# An antibody against a PABC domain, one side chain at a time

The target, a PABC domain-containing protein from Bilateria: GRTVGGMVPAPVIEPAVHIKGQEPLTPSMLAAAPLLEQKQLLGERLYPLIQALHPNLAGKITGMLLEIDNSELLHMLESPESLHAKVEEAVAVLQAHQAKETSPKK

The starting antibody Fv: VH: EVQLVESGGGVVQPGRSLRLSCAASGFTFSDYGMHWVRQAPGKGPEWVAVINYDGDEKHSADSVKGRFTISRDNSFNTLYLQMNSLGPEDTAVYYCARGNKRGPFGMDYDNFVFWGQGTLVTVSS VL: QSVLTQPPSVSGAPGQRVTISCTGSSSNSRRYLFIHWYQQLPGRAPKLLIFDNNKRPSGVPDRFSGSKSGTSASLAITGLQTEDEAYYYCQSNDIFLDTRVFGGGTKVTVL

Predicted complex (target, then binder):
């Protein structure tokens, strides 16, 4: 934990940051990869975390979040609070669109 | 080296069916989503259909929905397009293209780095 | 019309700069998040030129660049060369329909 003085517990962010058996993706690992592969690498790490939150929308949410700058995505992989906030923003966009598509116009 | 080779094109009469194949090599086929994209003479490309890496999710353009079915056989590294009820508007060069995906999120983030050379389908009366 | 609108043609002299626009028909800037650009020479399959709005694959000269703002994207070619005479297409994913869409294409003519 990084709690100072013991007043507030360390962030409770264990399983949402790291998924079983995956080596953490570092900035140097990402920068070493070809440009075409960088979003794929980030998506591979984001997807299982997002799937744990929204199993049926995980692919679409992952694709939406890949628009975010790589440095911020790397931070989100280490911060479940930051990831959850962005996931909920994406879910809201998808839900608002679905509400429009299912409006009783027909 | 990534290679995609389409086959199965030809001249058919309206209302008939045709099945296209795309042989893939130079990469792990079962790790990638795959697409069909067509281009009518003198026109721009038109996306036709996508299938995810294991074949359990598919989407297609409204212009072909209900008539065309995309499928894959990962044991033979082959992508297929079954085209039924063909009309003159389906005349085009048909390309297969590799999506950019490991696992299921590639349906929602990809681009077309690798294309085959295409196979011509002509529907004429 | 295509949901991604491009001018039908642009032209320039060798050495000049040309730009090609690609405008989404939806006012929602979140519908087409990534714009990709392809170059197509006669008789050839399209070739990826720019991906993810502004990224250049290995082997593509740096005189090609892309940008995106809101619902509009742009491809710029600086230092125009005769081999740049080709058709150029933008393309994106429609995140709501799970489809892919291409622009209608722009012919670049080198004068």
């Amino acid at each position: 934990g990084r709690t100072v003085g013991g007043m507030v517990p360390a962030p409770v962010i264990e399983p949402a940051v790291h998924i079983k058996g995956q080596e953490p993706l570092t900035p140097s690992m990402l920068a070493a990869a070809p440009l075409l592969e960088q979003k794929q690498l980030l998506g591979e790490r984001l997807y299982p975390l997002i799937q744990a939150l929204h199993p049926n929308l995980a692919g679409k949410i992952t694709g939406m979040l890949l628009e975010i700058d790589n440095s911020e995505l790397l931070h989100m992989l280490e911060s479940p609070e930051s990831l959850h906030a962005k996931v909920e923003e994406a879910v809201a966009v998808l839900q608002a669109h679905q509400a429009k598509e299912t409006s009783p116009k027909k | 080296e990534v290679q995609l080779v389409e086959s199965g094109g030809g001249v058919v009469q309206p209302g008939r069916s045709l099945r296209l194949s795309c042989a893939a090599s130079g990469f792990t086929f079962s790790d990638y989503g795959m697409h069909w994209v067509r281009q009518a003479p003198g026109k721009g490309p038109e996306w036709v259909a996508v299938i995810n890496y294991d074949g359990d999710e598919k989407h297609s353009a409204d212009s072909v929905k209900g008539r065309f079915t995309i499928s894959r056989d990962n044991s033979f590294n082959t992508l297929y397009l079954q085209m039924n009820s063909l009309g003159p508007e389906d005349t085009a060069v048909y390309y297969c293209a590799r999506g950019n995906k490991r696992g299921p999120f590639g349906m929602d983030y990809d681009n077309f780095v690798f294309w085959g050379q295409g196979t011509l389908v002509t529907v004429s009366s | 019309q295509s949901v991604l609108t491009q001018p039908p043609s642009v032209s320039g002299a060798p050495g000049q700069r040309v730009t090609i626009s690609c405008t989404g028909s939806s006012s929602n800037s979140r519908r087409y998040l990534f714009i990709h650009w392809y170059q197509q020479l006669p008789g050839r399959a399209p070739k990826l030129l720019i991906f993810d709005n502004n990224k250049r694959p290995s082997g593509v000269p740096d005189r090609f660049s892309g940008s995106k703002s809101g619902t509009s994207a742009s491809l710029a070619i600086t230092g125009l060369q005769t081999e740049d005479e080709a058709y150029y297409y933008c393309q994106s994913n429609d995140i709501f329909l799970d489809t892919r869409v291409f622009g209608g294409g722009t012919k670049v003519t080198v004068l």

The site is largely helical. Hydrophobic target residues such as L35, L36, Y47, M64, L66 and V93 lie among charged ones, including K39, K60 and E67. Residues are numbered sequentially along each chain, not by an antibody scheme.

Every structure and binding effect here comes from a computational prediction, with nothing measured. Each mutant is built from, and compared with, the incumbent: the best design so far.

## The CDR3 loops

The first mutant pairs heavy-chain D108G and N111A in CDR-H3. D108 rests against target G59 and K60, making a salt bridge and a hydrogen bond to the lysine's backbone, while N111 only grazes target L36. The pair is predicted to be harmful. Neither replacement holds a contact, the pose shifts, and heavy-chain F105 leaves target Q40, G43 and E44. Losing the aspartate's polar bonds may matter, but the mutations cannot be separated.

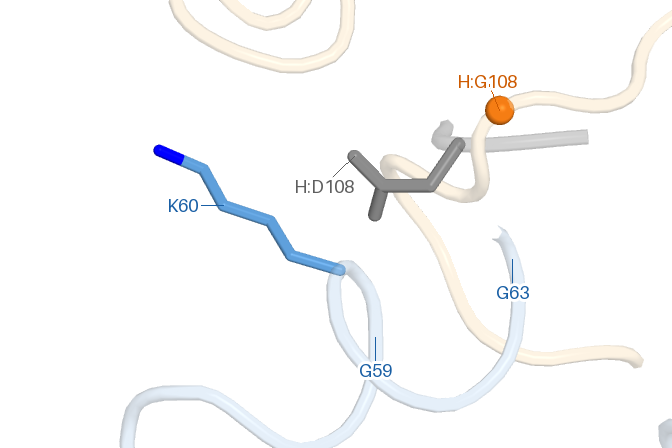
Heavy-chain D108G near target G59, K60 and G63, with the old side chain gray, the new one orange and target residues blue. In every panel, a dashed line is a polar contact in that particular model; only those that persist from model to model count as bonds in the text.

Light-chain F96I replaces a CDR-L3 ring that lies against target V93, L94 and H97. This mutant is a poorer predicted binder. Isoleucine touches H97 and E101 but gives up the two hydrophobic partners, and heavy-chain F105 loses target G59 and L66. In this setting, the smaller side chain seems to seat the antibody less well.

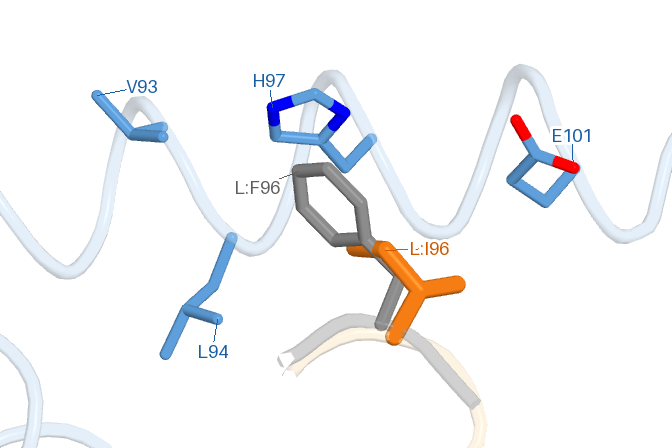
Light-chain F96I with target V93, L94, H97 and E101.

## The light-chain framework and CDR-L1

Light-chain F51I changes a framework residue covering target L35 and L36. It is predicted to be very harmful. Isoleucine still reaches both leucines, so the contacts alone do not explain the drop; perhaps a broad ring fits them more snugly.

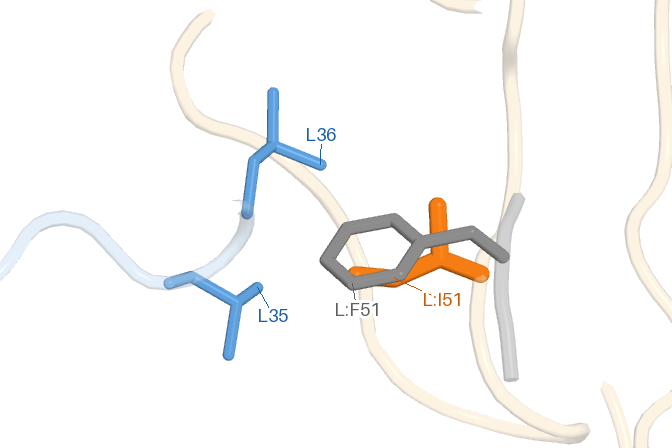
Light-chain F51I beside target L35 and L36.

Next, light-chain F34L is combined with F96I. F34, in CDR-L1, touches target L66 and E67, and F96 meets V93, L94 and H97. The result is a better predicted binder and becomes the incumbent. L34 retains only E67, I96 retains H97, and heavy-chain D108 loses its hydrogen bond to the K60 backbone. These losses offer no clear reason for a gain. Adding F34L reverses the verdict on F96I, but without F34L alone we cannot tell whether it needs its partner.

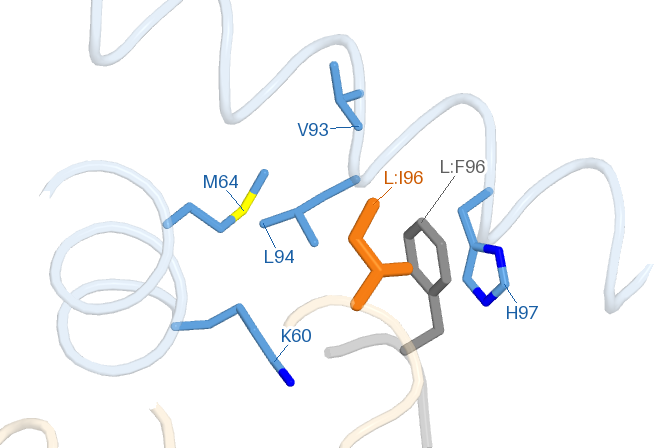
Light-chain F96I with target K60, M64, V93, L94 and H97.

## Around target K60 and L36

Heavy-chain D108G now accompanies the light-chain reversion I96F. In the incumbent, D108 just brushes target K60 and G63, and I96 leans on H97. Together they are predicted to be harmful. The ring regains V93 and L94, but the glycine has no lasting contact and the pose moves. Both D108G mutants shift, suggesting that glycine loosens CDR-H3, although each carries another mutation.

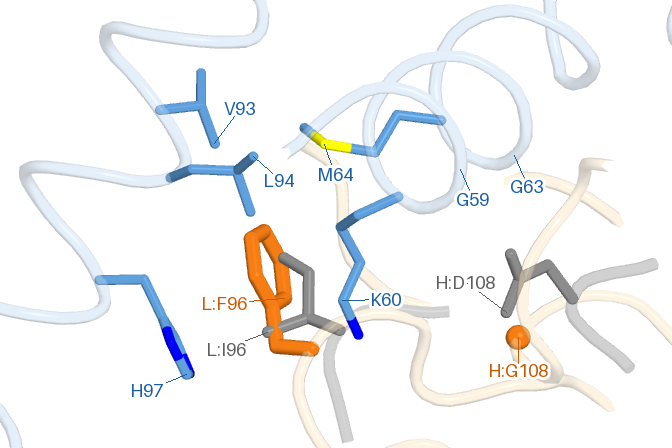
Light-chain I96F and heavy-chain D108G with target G59, K60, G63, M64, V93, L94 and H97.

Heavy-chain N111Y and light-chain D52V alter two marginal contacts, with target L36 and K39 respectively. This is a much poorer predicted binder. Y111 presses against L36 and hydrogen-bonds to its backbone, and V52 meets K39, but the pose changes and heavy-chain Y109 loses K39. Added bulk, or the loss of a negative charge near the lysine, could be responsible.

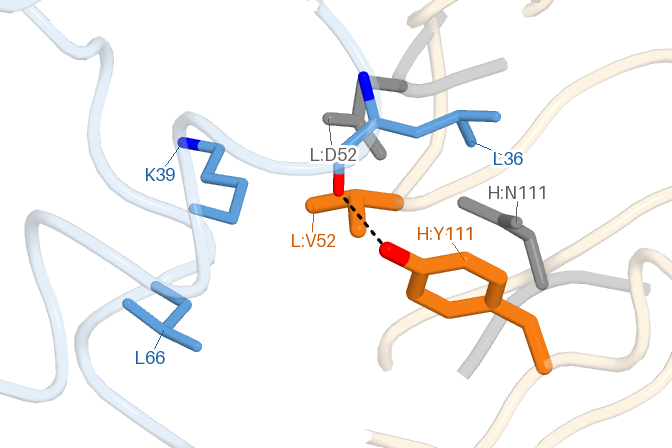
Heavy-chain N111Y and light-chain D52V near target L36, K39 and L66.

## The light-chain loops, from target M64 to H97

Light-chain L97R replaces a CDR-L3 leucine that scarcely reaches target H97. The mutation is predicted to be harmless, and the incumbent stays. Arginine makes the same glancing contact, so this position probably has room for varied chemistry.

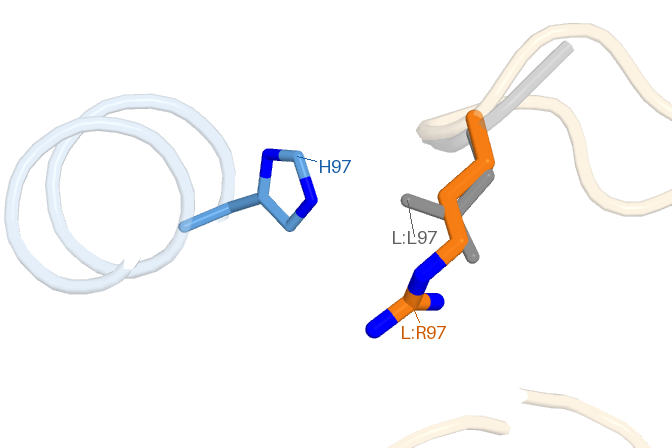
Light-chain L97R next to target H97.

Light-chain R30Y and L97I come together. R30 has no consistent target partner in the incumbent, and L97 skims target H97. Predicted binding is essentially unchanged, so neither is kept. I97 remains peripheral, while Y30 settles against target M64 and V93. New hydrophobic contact evidently does not guarantee a gain.

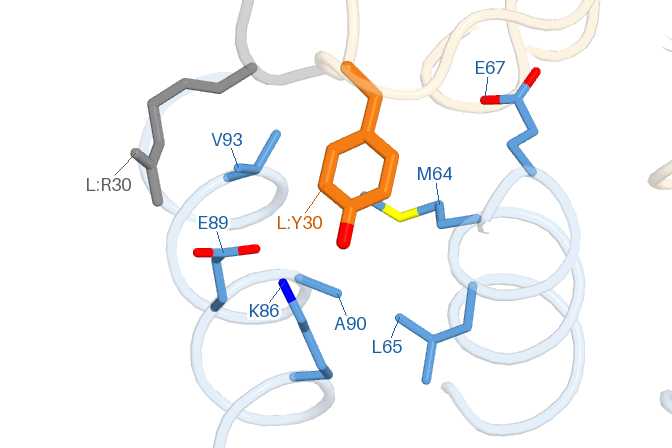
Light-chain R30Y, with the old binder overlaid on the new pose, near target M64, L65, E67, K86, E89, A90 and V93.

Light-chain Y32H removes a CDR-L1 tyrosine that hydrogen-bonds to target E89. This swap is predicted to be neutral and is left behind. Histidine lies against target E67 instead, so either the hydrogen bond contributes little or the new contact compensates.

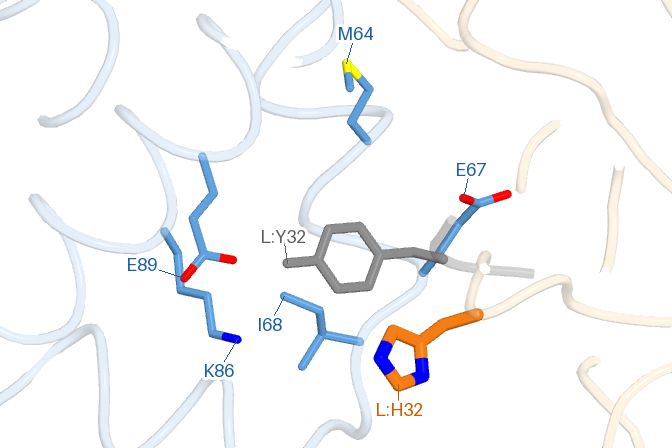
Light-chain Y32H among target M64, E67, I68, K86 and E89.

Light-chain I95Y enlarges a residue that sits on target G63, M64 and E67 and hydrogen-bonds through its backbone to K60. The mutant is a poorer predicted binder. All those contacts survive, leaving the cause unclear; a compact side chain may simply suit this helix surface better.

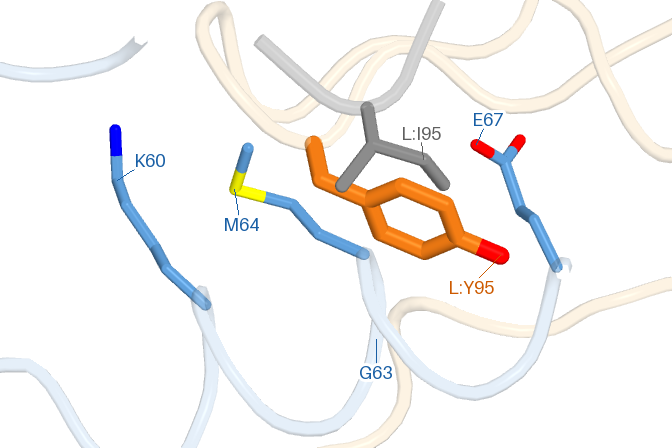
Light-chain I95Y against target K60, G63, M64 and E67.

## Along CDR-H3

Heavy-chain K101L replaces a lysine that only lightly touches target Q40. It is predicted to be helpful, and the mutant takes over as incumbent. Leucine nestles against target K39 and Q40. Its neighbours engage too: heavy-chain N100 touches target L36 and hydrogen-bonds to its backbone, and R102 forms a salt bridge with target E37. Removing a positive charge near K39, while offering a nonpolar surface to that lysine's hydrocarbon stem, plausibly lets the loop settle closer.

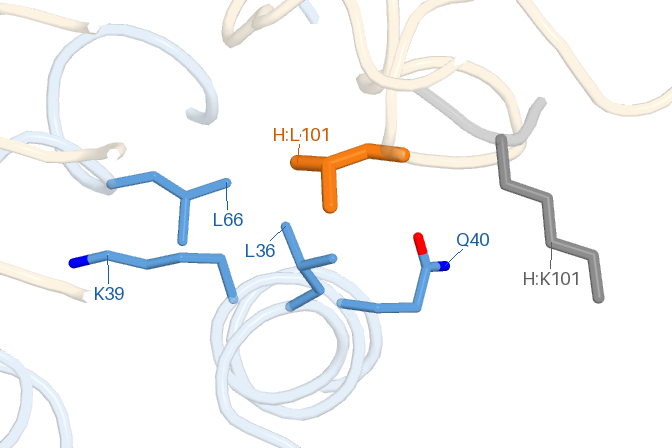
Heavy-chain K101L with target L36, K39, Q40 and L66.

Heavy-chain V113I adds a carbon to a side chain resting on target L36. The change is predicted to be harmless, with no gain to carry forward. Isoleucine keeps the same partner, suggesting that either branched residue fits.

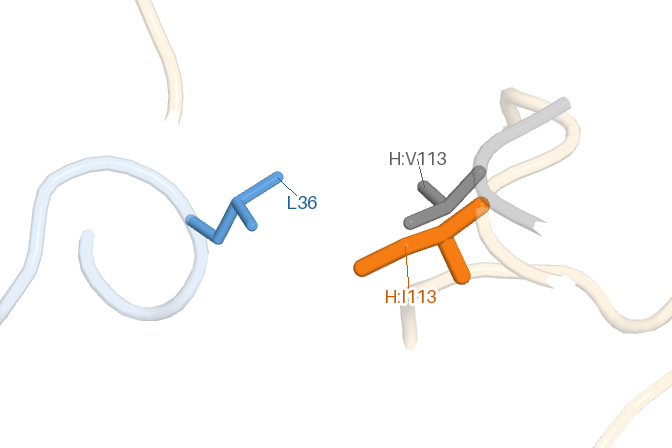
Heavy-chain V113I beside target L36.

Heavy-chain D108W puts a large ring where the aspartate now contacts target G59 and K60. The mutant is a comparable predicted binder, and the incumbent stands. Tryptophan touches both residues, and heavy-chain F105 regains G59. A negative charge therefore appears dispensable here; given the glycine mutants, having a side chain may matter more.

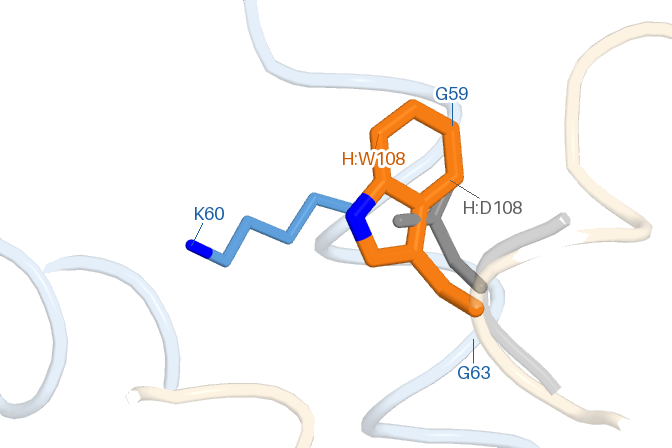
Heavy-chain D108W with target G59, K60 and G63.

Heavy-chain R102L and P104L arrive as a pair. R102 makes the salt bridge to target E37 and lies along Q40, hydrogen-bonding to it through its backbone; P104 touches target Y47. The combination is predicted to be severely harmful. L104 keeps Y47, but L102 has no stable partner, the pose shifts, and heavy-chain N100 and L101 lose L36 and K39 respectively. The missing salt bridge, the loss of proline's rigidity, or both may unseat the loop.

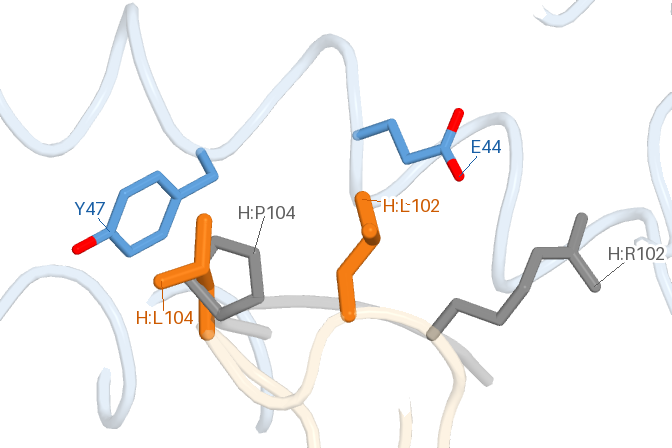
Heavy-chain R102L and P104L near target E44 and Y47, with the old binder overlaid on the new pose.

Heavy-chain Y109G strips away a ring spanning target K39, L66 and E67. It is predicted to be harmless, though no improvement, and is not kept. Glycine maintains none of those contacts, and nothing in the interface clearly explains the tolerance. A well-connected residue can apparently be expendable.

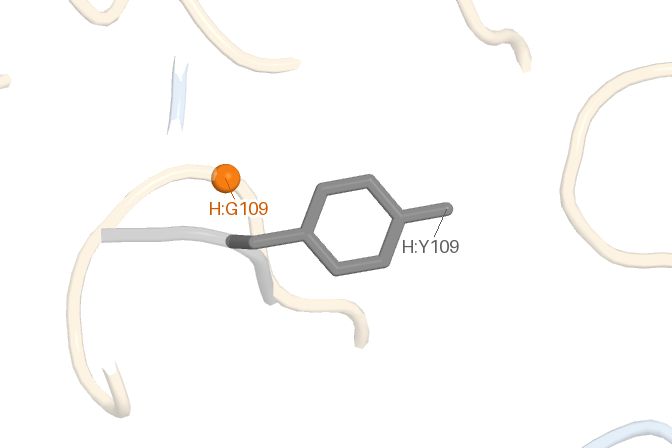
Heavy-chain Y109G, with the old binder overlaid on the new pose and no target residue close enough to draw.

## The whole interface

The best design carries light-chain F34L and F96I plus heavy-chain K101L. It is a far better predicted binder than the starting antibody, and its interface is modelled with confidence.

Its sequence: VH: EVQLVESGGGVVQPGRSLRLSCAASGFTFSDYGMHWVRQAPGKGPEWVAVINYDGDEKHSADSVKGRFTISRDNSFNTLYLQMNSLGPEDTAVYYCARGNLRGPFGMDYDNFVFWGQGTLVTVSS VL: QSVLTQPPSVSGAPGQRVTISCTGSSSNSRRYLLIHWYQQLPGRAPKLLIFDNNKRPSGVPDRFSGSKSGTSASLAITGLQTEDEAYYYCQSNDIILDTRVFGGGTKVTVL

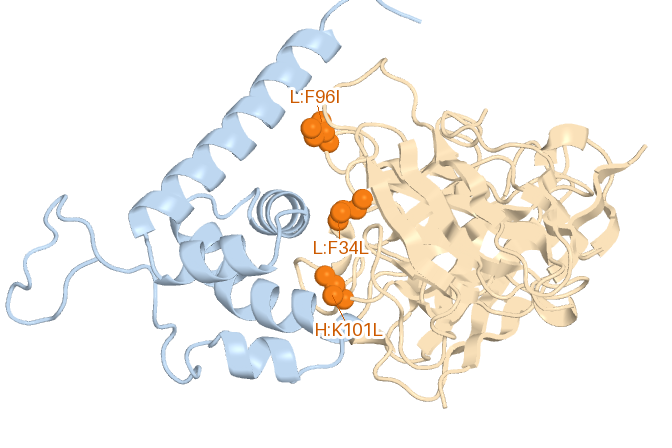
The final complex, with the target pale blue, the binder pale orange and side chains that differ from the start as orange spheres.

## What this target wants

The predictions favor an aromatic ring at light-chain 51 over target L35 and L36, and leucine rather than lysine at heavy-chain 101 against K39 and Q40. They also favor keeping heavy-chain R102, with its salt bridge to E37, together with P104 on Y47. Heavy-chain F105 spans the target from Q40 to L66, though no mutant tests it.

Along target M64, E67 and H97, the preference is for aliphatic light-chain residues: isoleucine at 95, and L34 with I96 as a pair. Light-chain D98 supplies an untested salt bridge to K60. Light-chain 30, 32 and 97 and heavy-chain 109 and 113 tolerate the substitutions tried, and heavy-chain 108 accepts aspartate or tryptophan.

The predictions argue against light-chain F51I, I95Y and F96I on its own, and against heavy-chain N111Y combined with light-chain D52V. They also counsel caution with glycine at heavy-chain 108: every mutant that shifts the pose, including both with that glycine, is a poorer predicted binder.